Client: What does the starting design look like, and how does it sit on the target?

Consultant: The target is a bacterial DUF433 domain-containing protein, and the binder is a nanobody, numbered sequentially along its chain rather than by an antibody scheme. All structures and binding outcomes here are computational estimates, and none has been measured.

Client: These are the sequences.

Target: MERTKVKQRHPLIVKRRDICGGRPTIAGTRIKVSQIVLEYEHLGWTPDEIVRAHPHLTLSQIHAALAYYYDHPEEINEEMRESEELVESLKGEYAKRPTAEAV

Starting nanobody: EVQLVESGGGLVQAGGSLRLSCAASGFTVSISATTWYRQAPGKEREWVAAIRVGGTTDYADSVKGRFTISRDNSKNTVYLQMNSLKPEDTAVYYCNVLIPGRGGGALEYWGQGTQVTVSS

Here is the predicted structure of the unmutated complex.
Amino acid sequence: MERTKVKQRHPLIVKRRDICGGRPTIAGTRIKVSQIVLEYEHLGWTPDEIVRAHPHLTLSQIHAALAYYYDHPEEINEEMRESEELVESLKGEYAKRPTAEAV
Amino acid sequence: EVQLVESGGGLVQAGGSLRLSCAASGFTVSISATTWYRQAPGKEREWVAAIRVGGTTDYADSVKGRFTISRDNSKNTVYLQMNSLKPEDTAVYYCNVLIPGRGGGALEYWGQGTQVTVSS
């Protein structure tokens, strides 16, 4: 059976004017790609840990957001600069936290 | 040492309101992702409301428009304001917190639970 090629690279990621100012979000939600990138790149959370912070999302959706990011890093990084104060605050708190205990 | 202390549960008549608190010590709530869960007798635990690092909130369909999650950094506390309560909201409510670990990853903590009972 011949496999049909998907026309859209990121079918789970949408930009809608009425959602988060048109920023990339996971389809059917108000969760920005940049939120997932904050958790993955800046907090150091694995996809399994990230999905626990978003109980209505699936691992497929988390990975879709990350895939979009790696195809459009400049777009998402510019969006992240708008939140630079939050990122710097997190870095300060992260440096002060005790080492994680094994579960 | 990280601790979460839940309070604000109790008995209330249908249509009433309660505010649950999840008071944190050992970390700053601004760097946390907090989710309120509830579990009624004989049912699976279900999520109710979430507030993420950065302040984005979300709600289960069953509580949208009635419940509000918020964070007060000056009191290091996350709140769940529950309005227009229904008997179906009767459950033990738990706060769940994820914070960043120093070496990466997430640290997960649960509160002890607080009982909410809504009478008809």

Consultant: In CDR2, the binder's R52 and D58 hydrogen-bond to the target's H54 and H56, respectively, beside framework W47, which rests on target P55 and H56. CDR3 lies across target L43, G44, W45 and E49, while CDR1 reaches target W45, L90 and R97. Each round is compared with the working design, the best so far.

Client: What happens in round 1, with F27I+D58G?

Consultant: Predicted affinity decreases sharply, and no reliable pose emerges. Binder F27 only grazes target R97, but D58 both bonds to and packs against target H56. Glycine has no side chain to do either, which may explain the loss.

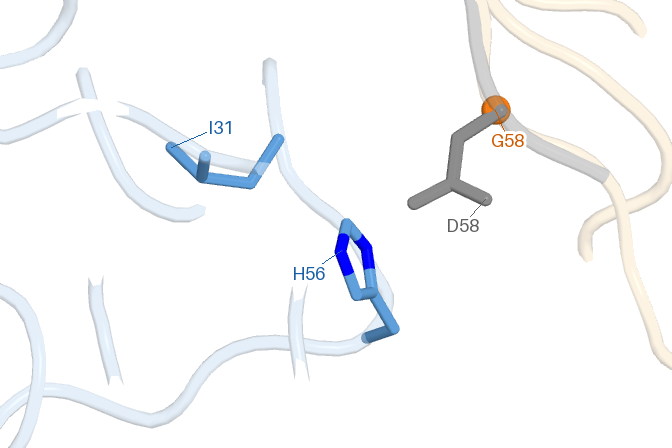
D58G laid onto the earlier pose near target I31 and H56, with the old side chain gray, the new residue orange and the target's residues blue. Throughout, dashed lines are the polar contacts of just the one model drawn; the discussion ignores those that don't recur across predictions.

Client: And round 2, R52Y+V53F+A106G?

Consultant: This is expected to be a weaker binder, with an uncertain placement. Three contact points change together: binder R52 bonds to target H54 and the A53 backbone, V53 packs against target L43, and A106 against target W45 and E49. No single change can be blamed.

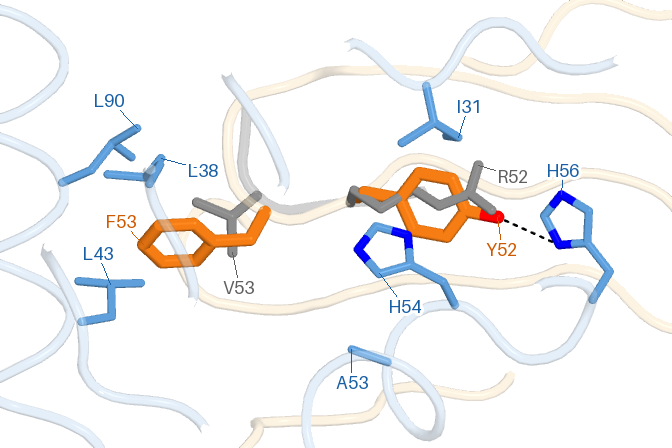
R52Y and V53F near target L43, A53 and H54.

Client: Round 3 is D58Q+G104Y.

Consultant: Predicted affinity falls steeply, again without a dependable pose. Glutamine removes the binder's negative charge beside target H56, and tyrosine adds bulk where a glycine skims target L43 and G44. Either could be responsible.

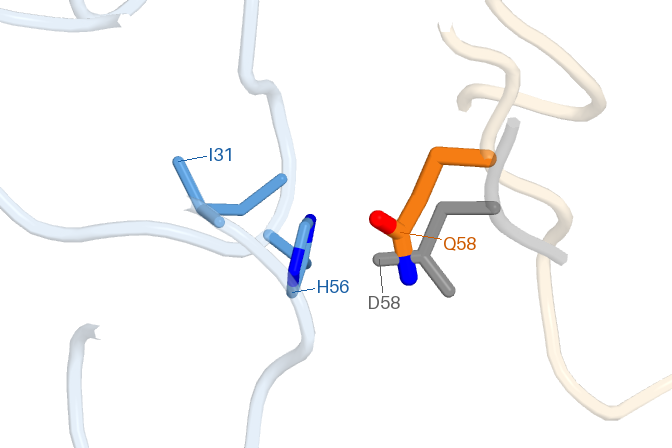
D58Q beside target I31 and H56.

Client: How does D58E+P100G fare in round 4?

Consultant: Predicted affinity increases, and this becomes the working design. Binder E58 keeps the acid and packs against target I31 and H56, though the hydrogen bond goes. Binder G100 trades proline's packing on target L43 for a backbone bond to target Y94, perhaps helped by glycine's flexibility.

The pose shifts too. Binder V2 and F27 now meet target P98, and T28 bonds to target E93. In exchange, binder I31 leaves target L90, L98 leaves target W45, and G105 loses its bond to target G44.

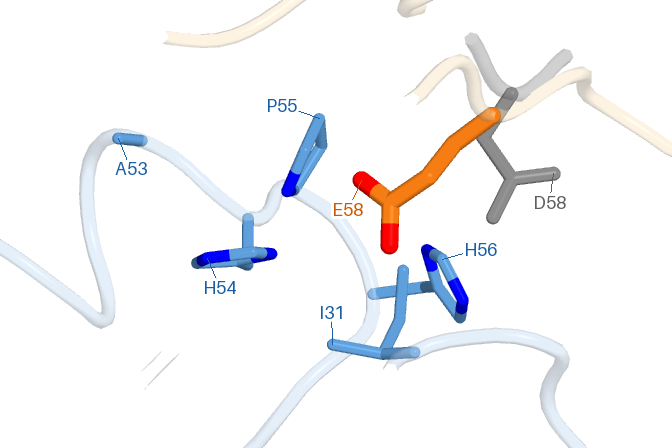
D58E with target I31, H54 and H56.

Client: What about L98I+E108W in round 5?

Consultant: Expect a much weaker binder, which the model cannot place with confidence. Binder L98 packs on the target's R52 and A53, and isoleucine branches closer to the backbone, which could spoil that fit. Tryptophan also removes binder E108's salt bridge to the target's R52.

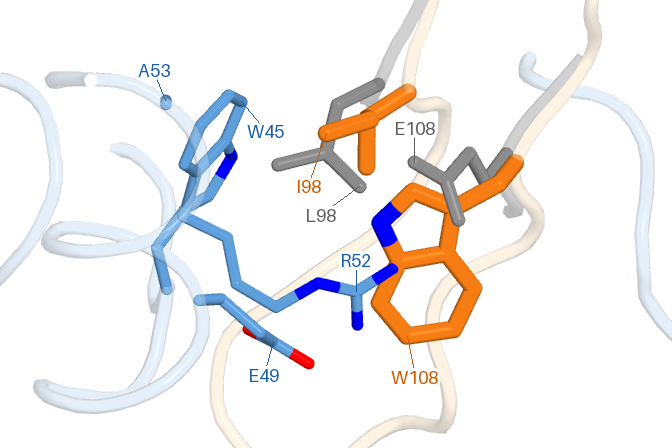
L98I and E108W laid onto the earlier pose near target W45, R52 and A53.

Client: Round 6 tries A50R+G54H+T56S.

Consultant: There is a large drop in predicted affinity, and the pose is unresolved. Binder A50 sits against target P55, and G54 lies near target L38, L86 and L90, so bigger, polar side chains may not fit. Serine could in principle keep binder T56's hydrogen bond to target Q35.

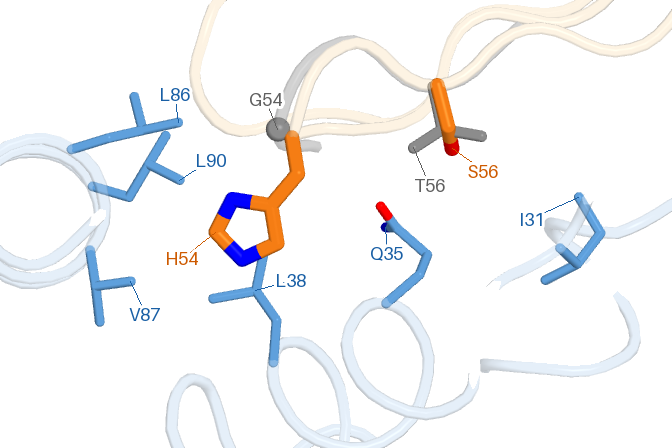
G54H and T56S laid onto the earlier pose near target Q35, L38, L86 and L90.

Client: And R52Y+G54L+G101S, in round 7?

Consultant: It is expected to bind far more weakly. Binder Y52 packs on target I31, Q35 and H54, keeping the bond to the A53 backbone but not to H54. Binder L54 gains packing on target S34, Q35 and L38. However, the pose moves, binder S101 lacks glycine's backbone bonds to target E49 and Y94, and binder V2 and F27 leave target P98. The added packing apparently cannot compensate.

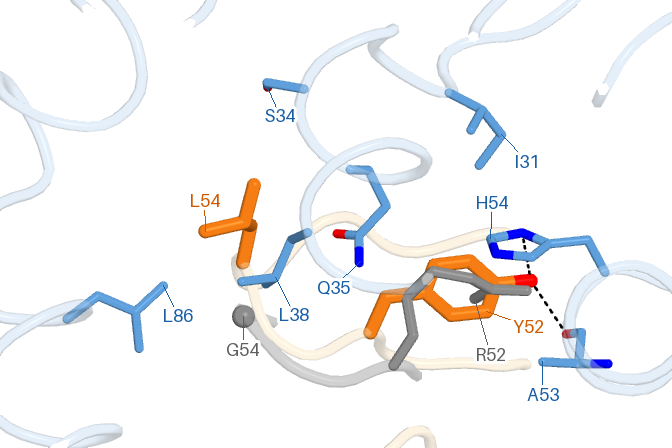
R52Y and G54L among target Q35, L38, A53 and H54.

Client: Round 8 brings T28E+R52N+G104A.

Consultant: Predicted affinity decreases greatly. Binder E28 replaces a hydrogen bond to target E93 with a probably repulsive pairing of acids. The short N52 touches target Q35 and H54 but makes neither of arginine's hydrogen bonds, and binder A104 finds no steady partner. The pose shifts, and binder V2 and F27 again lose target P98.

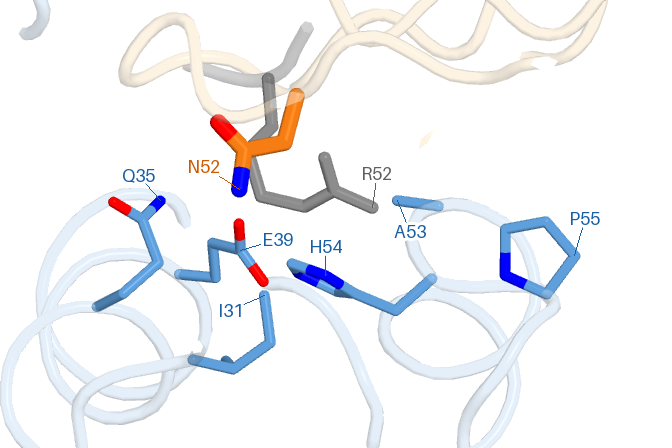
R52N near target Q35, A53 and H54.

Client: What does R102G+G103M do in round 9?

Consultant: It gives a far weaker predicted binder with no trustworthy pose. Binder R102 bonds to target G44 through its backbone, which glycine could also do, and G103 merely brushes target T46. The contacts don't explain this, though the loop's shape may change.

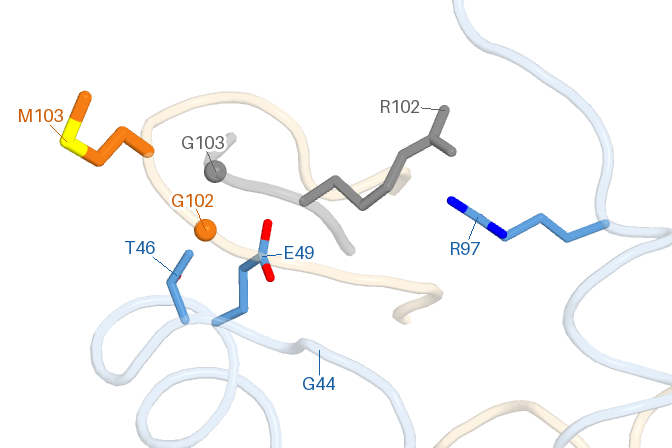
R102G and G103M laid onto the earlier pose near target G44 and T46.

Client: Round 10 is I31W+V53M+I99W.

Consultant: Predicted affinity plunges, and the placement is unreliable. Binder I31 already packs on target E93, Y94 and R97, V53 on target L43, W45 and L90, and I99 on target R97. Enlarging all three may overfill a snug interface.

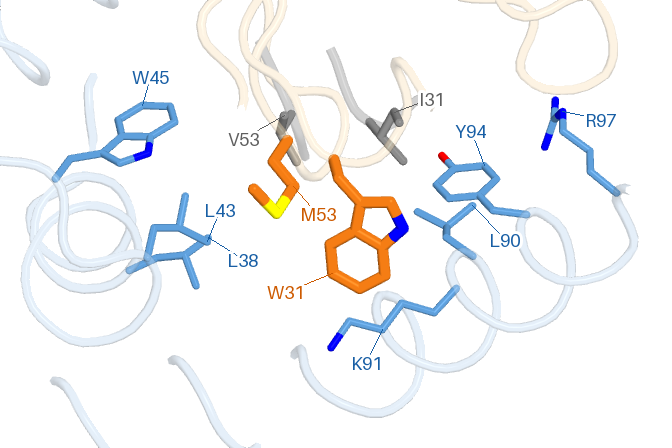
V53M and I31W near target L43, W45, L90 and Y94.

Client: How about S30K+G54R+G103Q in round 11?

Consultant: Binding is expected to be much weaker, with no clear pose. The original residues touch the target only lightly, but binder positions 30 and 54 both face target L90, where long, charged side chains may be poorly suited. Every variant so far that replaces binder G54 fares badly, though always alongside other changes.

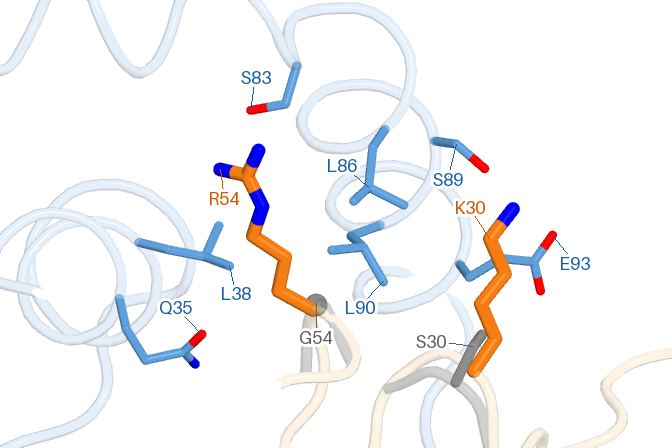
G54R and S30K laid onto the earlier pose near target L38, L86 and L90.

Client: And round 12, S30L+I31Y+G101Y?

Consultant: The predicted loss of affinity is large, and the model settles on no pose. Leucine seems compatible with nearby target L90. The tyrosines are more suspect: one replaces binder I31 against target E93, Y94 and R97, and the other replaces G101, whose backbone bonds to target E49 and Y94.

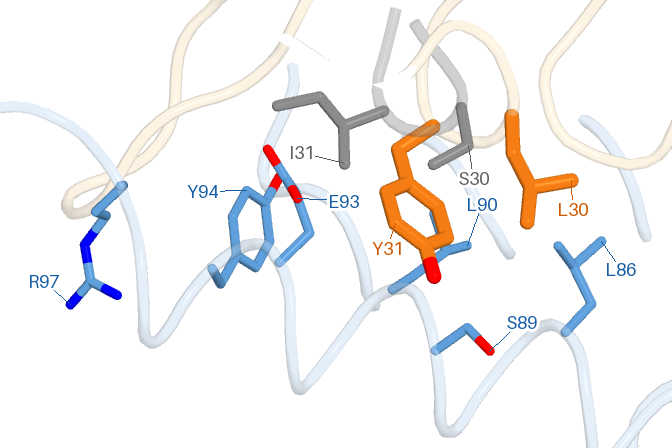
I31Y and S30L near target L90, E93, Y94 and R97.

Client: Round 13 combines V53I+G104A+G105Q.

Consultant: Predicted affinity decreases. Binder I53 keeps valine's backbone bond to target Q35 and its packing on L43, W45 and L90. Binder A104 and Q105 only graze target E49, and L98 regains target W45. These contacts leave the decline unexplained, although losing two glycines could constrain CDR3.

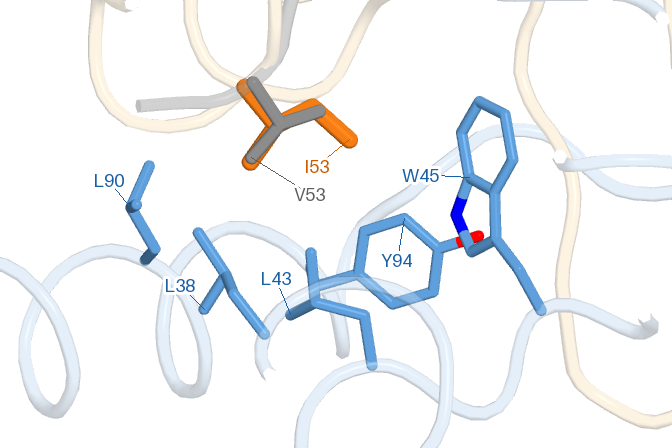
V53I against target L43, W45 and L90.

Client: What comes of R52Q+G104R+E108W in round 14?

Consultant: This is expected to be a stronger binder, and all three changes carry forward. Binder Q52 keeps the bond to the target's A53 backbone and packs on A53 and H54, without bonding to H54. Binder R104 packs against target R97 despite their like charges, and W108 swaps the salt bridge for packing on the target's R52. Binder E58 also gains target H54, L98 gains target E49, and G100 bonds to target R97.

No one change can take the credit, but E108W, also present in round 5, is evidently tolerable in this company.

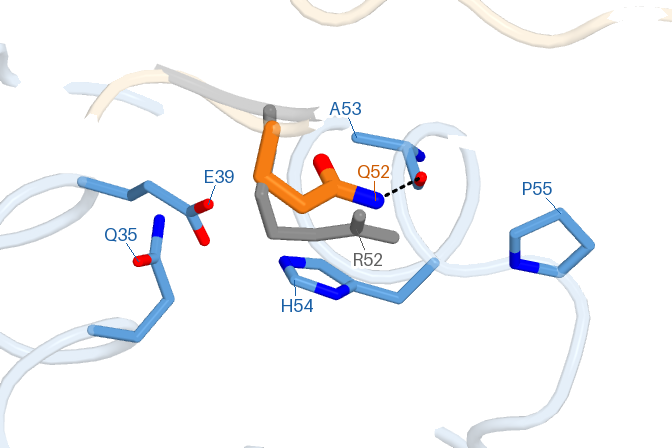
R52Q beside target A53 and H54.

Client: Round 15 is E58I+G101K+G105R.

Consultant: Predicted affinity drops heavily, leaving no credible pose. Isoleucine cannot make binder E58's hydrogen bond to target H54. The two binder glycines bond through their backbones to target E49 and R97, and their replacements add bulk and positive charge to a loop already near that arginine, plausibly disrupting it.

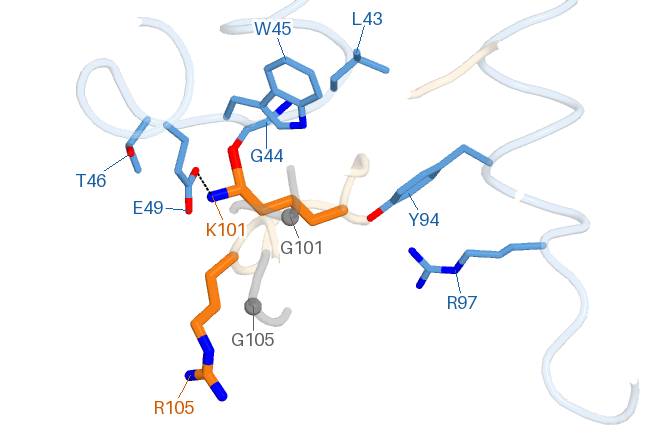
G101K and G105R near target E49, Y94 and R97.

Client: And Q52R+V53I+G100P in round 16?

Consultant: A much weaker binder is predicted, with its position in doubt, even though two changes restore starting residues. Binder G100 makes backbone bonds to target Y94 and R97. Proline lacks a backbone NH and restricts the loop, so it is a reasonable suspect, but V53I also appears in round 13's decline.

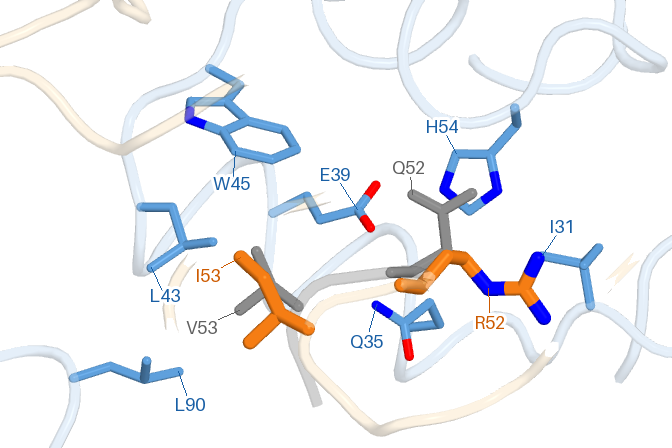
V53I and Q52R near target Q35, L43, W45 and H54.

Client: What about round 17, I99T+G100L?

Consultant: Predicted affinity goes down. The smaller, polar T99 loses isoleucine's packing on target Y94 and R97, while binder L100 packs on target L43 instead of bonding to those two. The pose shifts: binder I31 moves from target R97 to L90, and V2 and F27 lose target P98. New contacts from binder Q52 to target H54 and L98 to target W45 seem insufficient to offset this.

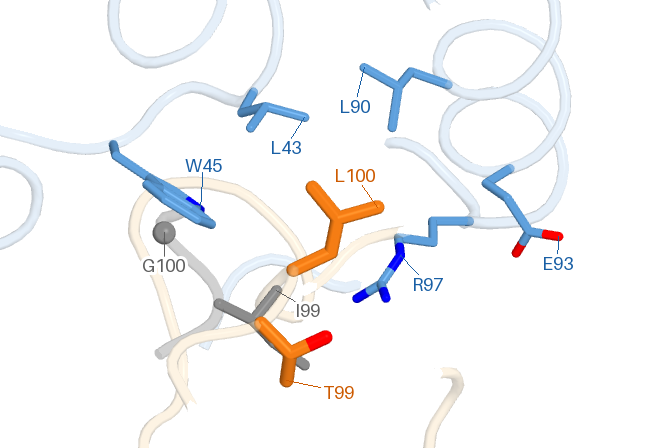
G100L and I99T near target L43, W45 and R97, with the old binder laid onto the new pose.

Client: Round 18 pairs T28N+S30M.

Consultant: Predicted affinity is essentially unchanged, so the working design stays. Binder N28 bonds to and packs on target E93, and M30 reaches target S89, L90 and E93, where the old residues make only glancing contact. More contact does not necessarily improve the prediction.

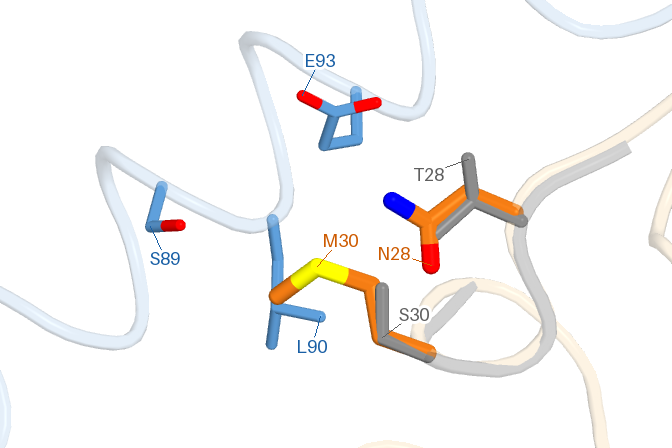
S30M and T28N with target S89, L90 and E93.

Client: And S30M+T56V+R102Y in round 19?

Consultant: Predicted affinity increases, and this becomes the working design. Binder M30 packs on target S89 and L90, and V56 replaces a hydrogen bond to target Q35 with packing. Binder Y102 keeps arginine's packing on target G44 and adds a bond between their backbones. Since S30M brings no net gain in round 18, V56 or Y102 may contribute, but neither is tested alone.

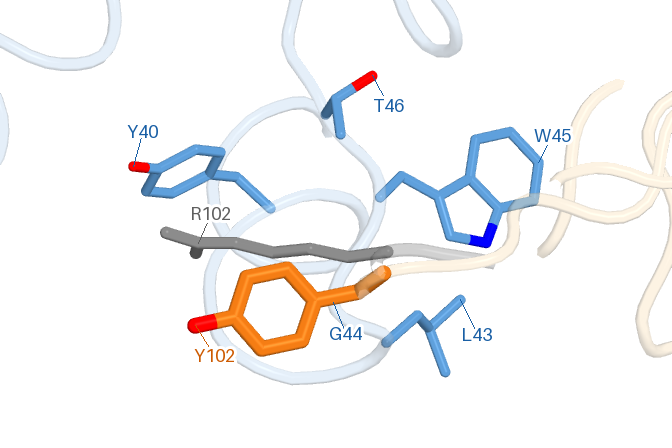
R102Y near target L43, G44 and W45.

Client: Which design is best overall?

Consultant: The one from round 19, carrying S30M+R52Q+T56V+D58E+P100G+R102Y+G104R+E108W. It has a confidently modelled interface and is expected to bind far more strongly than the start.

Final nanobody: EVQLVESGGGLVQAGGSLRLSCAASGFTVMISATTWYRQAPGKEREWVAAIQVGGVTEYADSVKGRFTISRDNSKNTVYLQMNSLKPEDTAVYYCNVLIGGYGRGALWYWGQGTQVTVSS

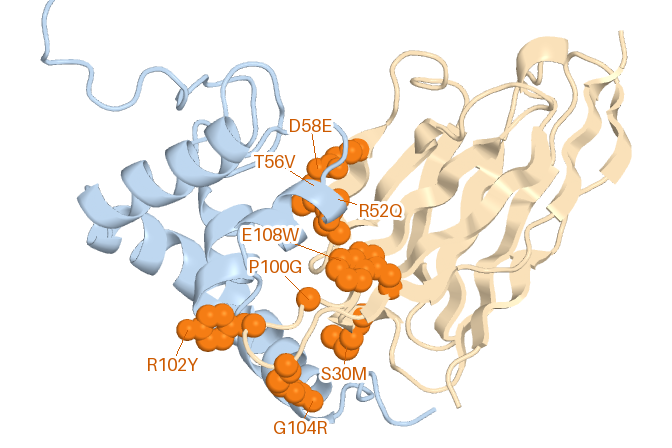
The final complex, with the target pale blue, the binder pale orange and the side chains that differ from the start as orange spheres.

Client: So what does this target want from a binder?

Consultant: The predictions favor three areas of contact, though changes always come in groups, so individual preferences are inferred. Around target A53 through H56, they favor an acid at binder 58, a hydrogen-bonding glutamine at 52, and W47 for packing.

Across the middle, they favor binder V53 against target L43 and W45, L98 against target W45 and A53, and V56 on target Q35. Aromatics at binder 102 and 108 can lie against target G44 and R52.

Along target S89 through P98, they favor hydrophobic binder residues: V2, F27, M30, I31 and I99. Glycines at binder 100, 101 and 105 supply backbone bonds to target E49, Y94 and R97, and R104 is accommodated beside R97.

The predictions argue against replacing those glycines or binder G54, enlarging binder I31 or V53, removing the acid at 58, or placing an acid at 28 opposite target E93.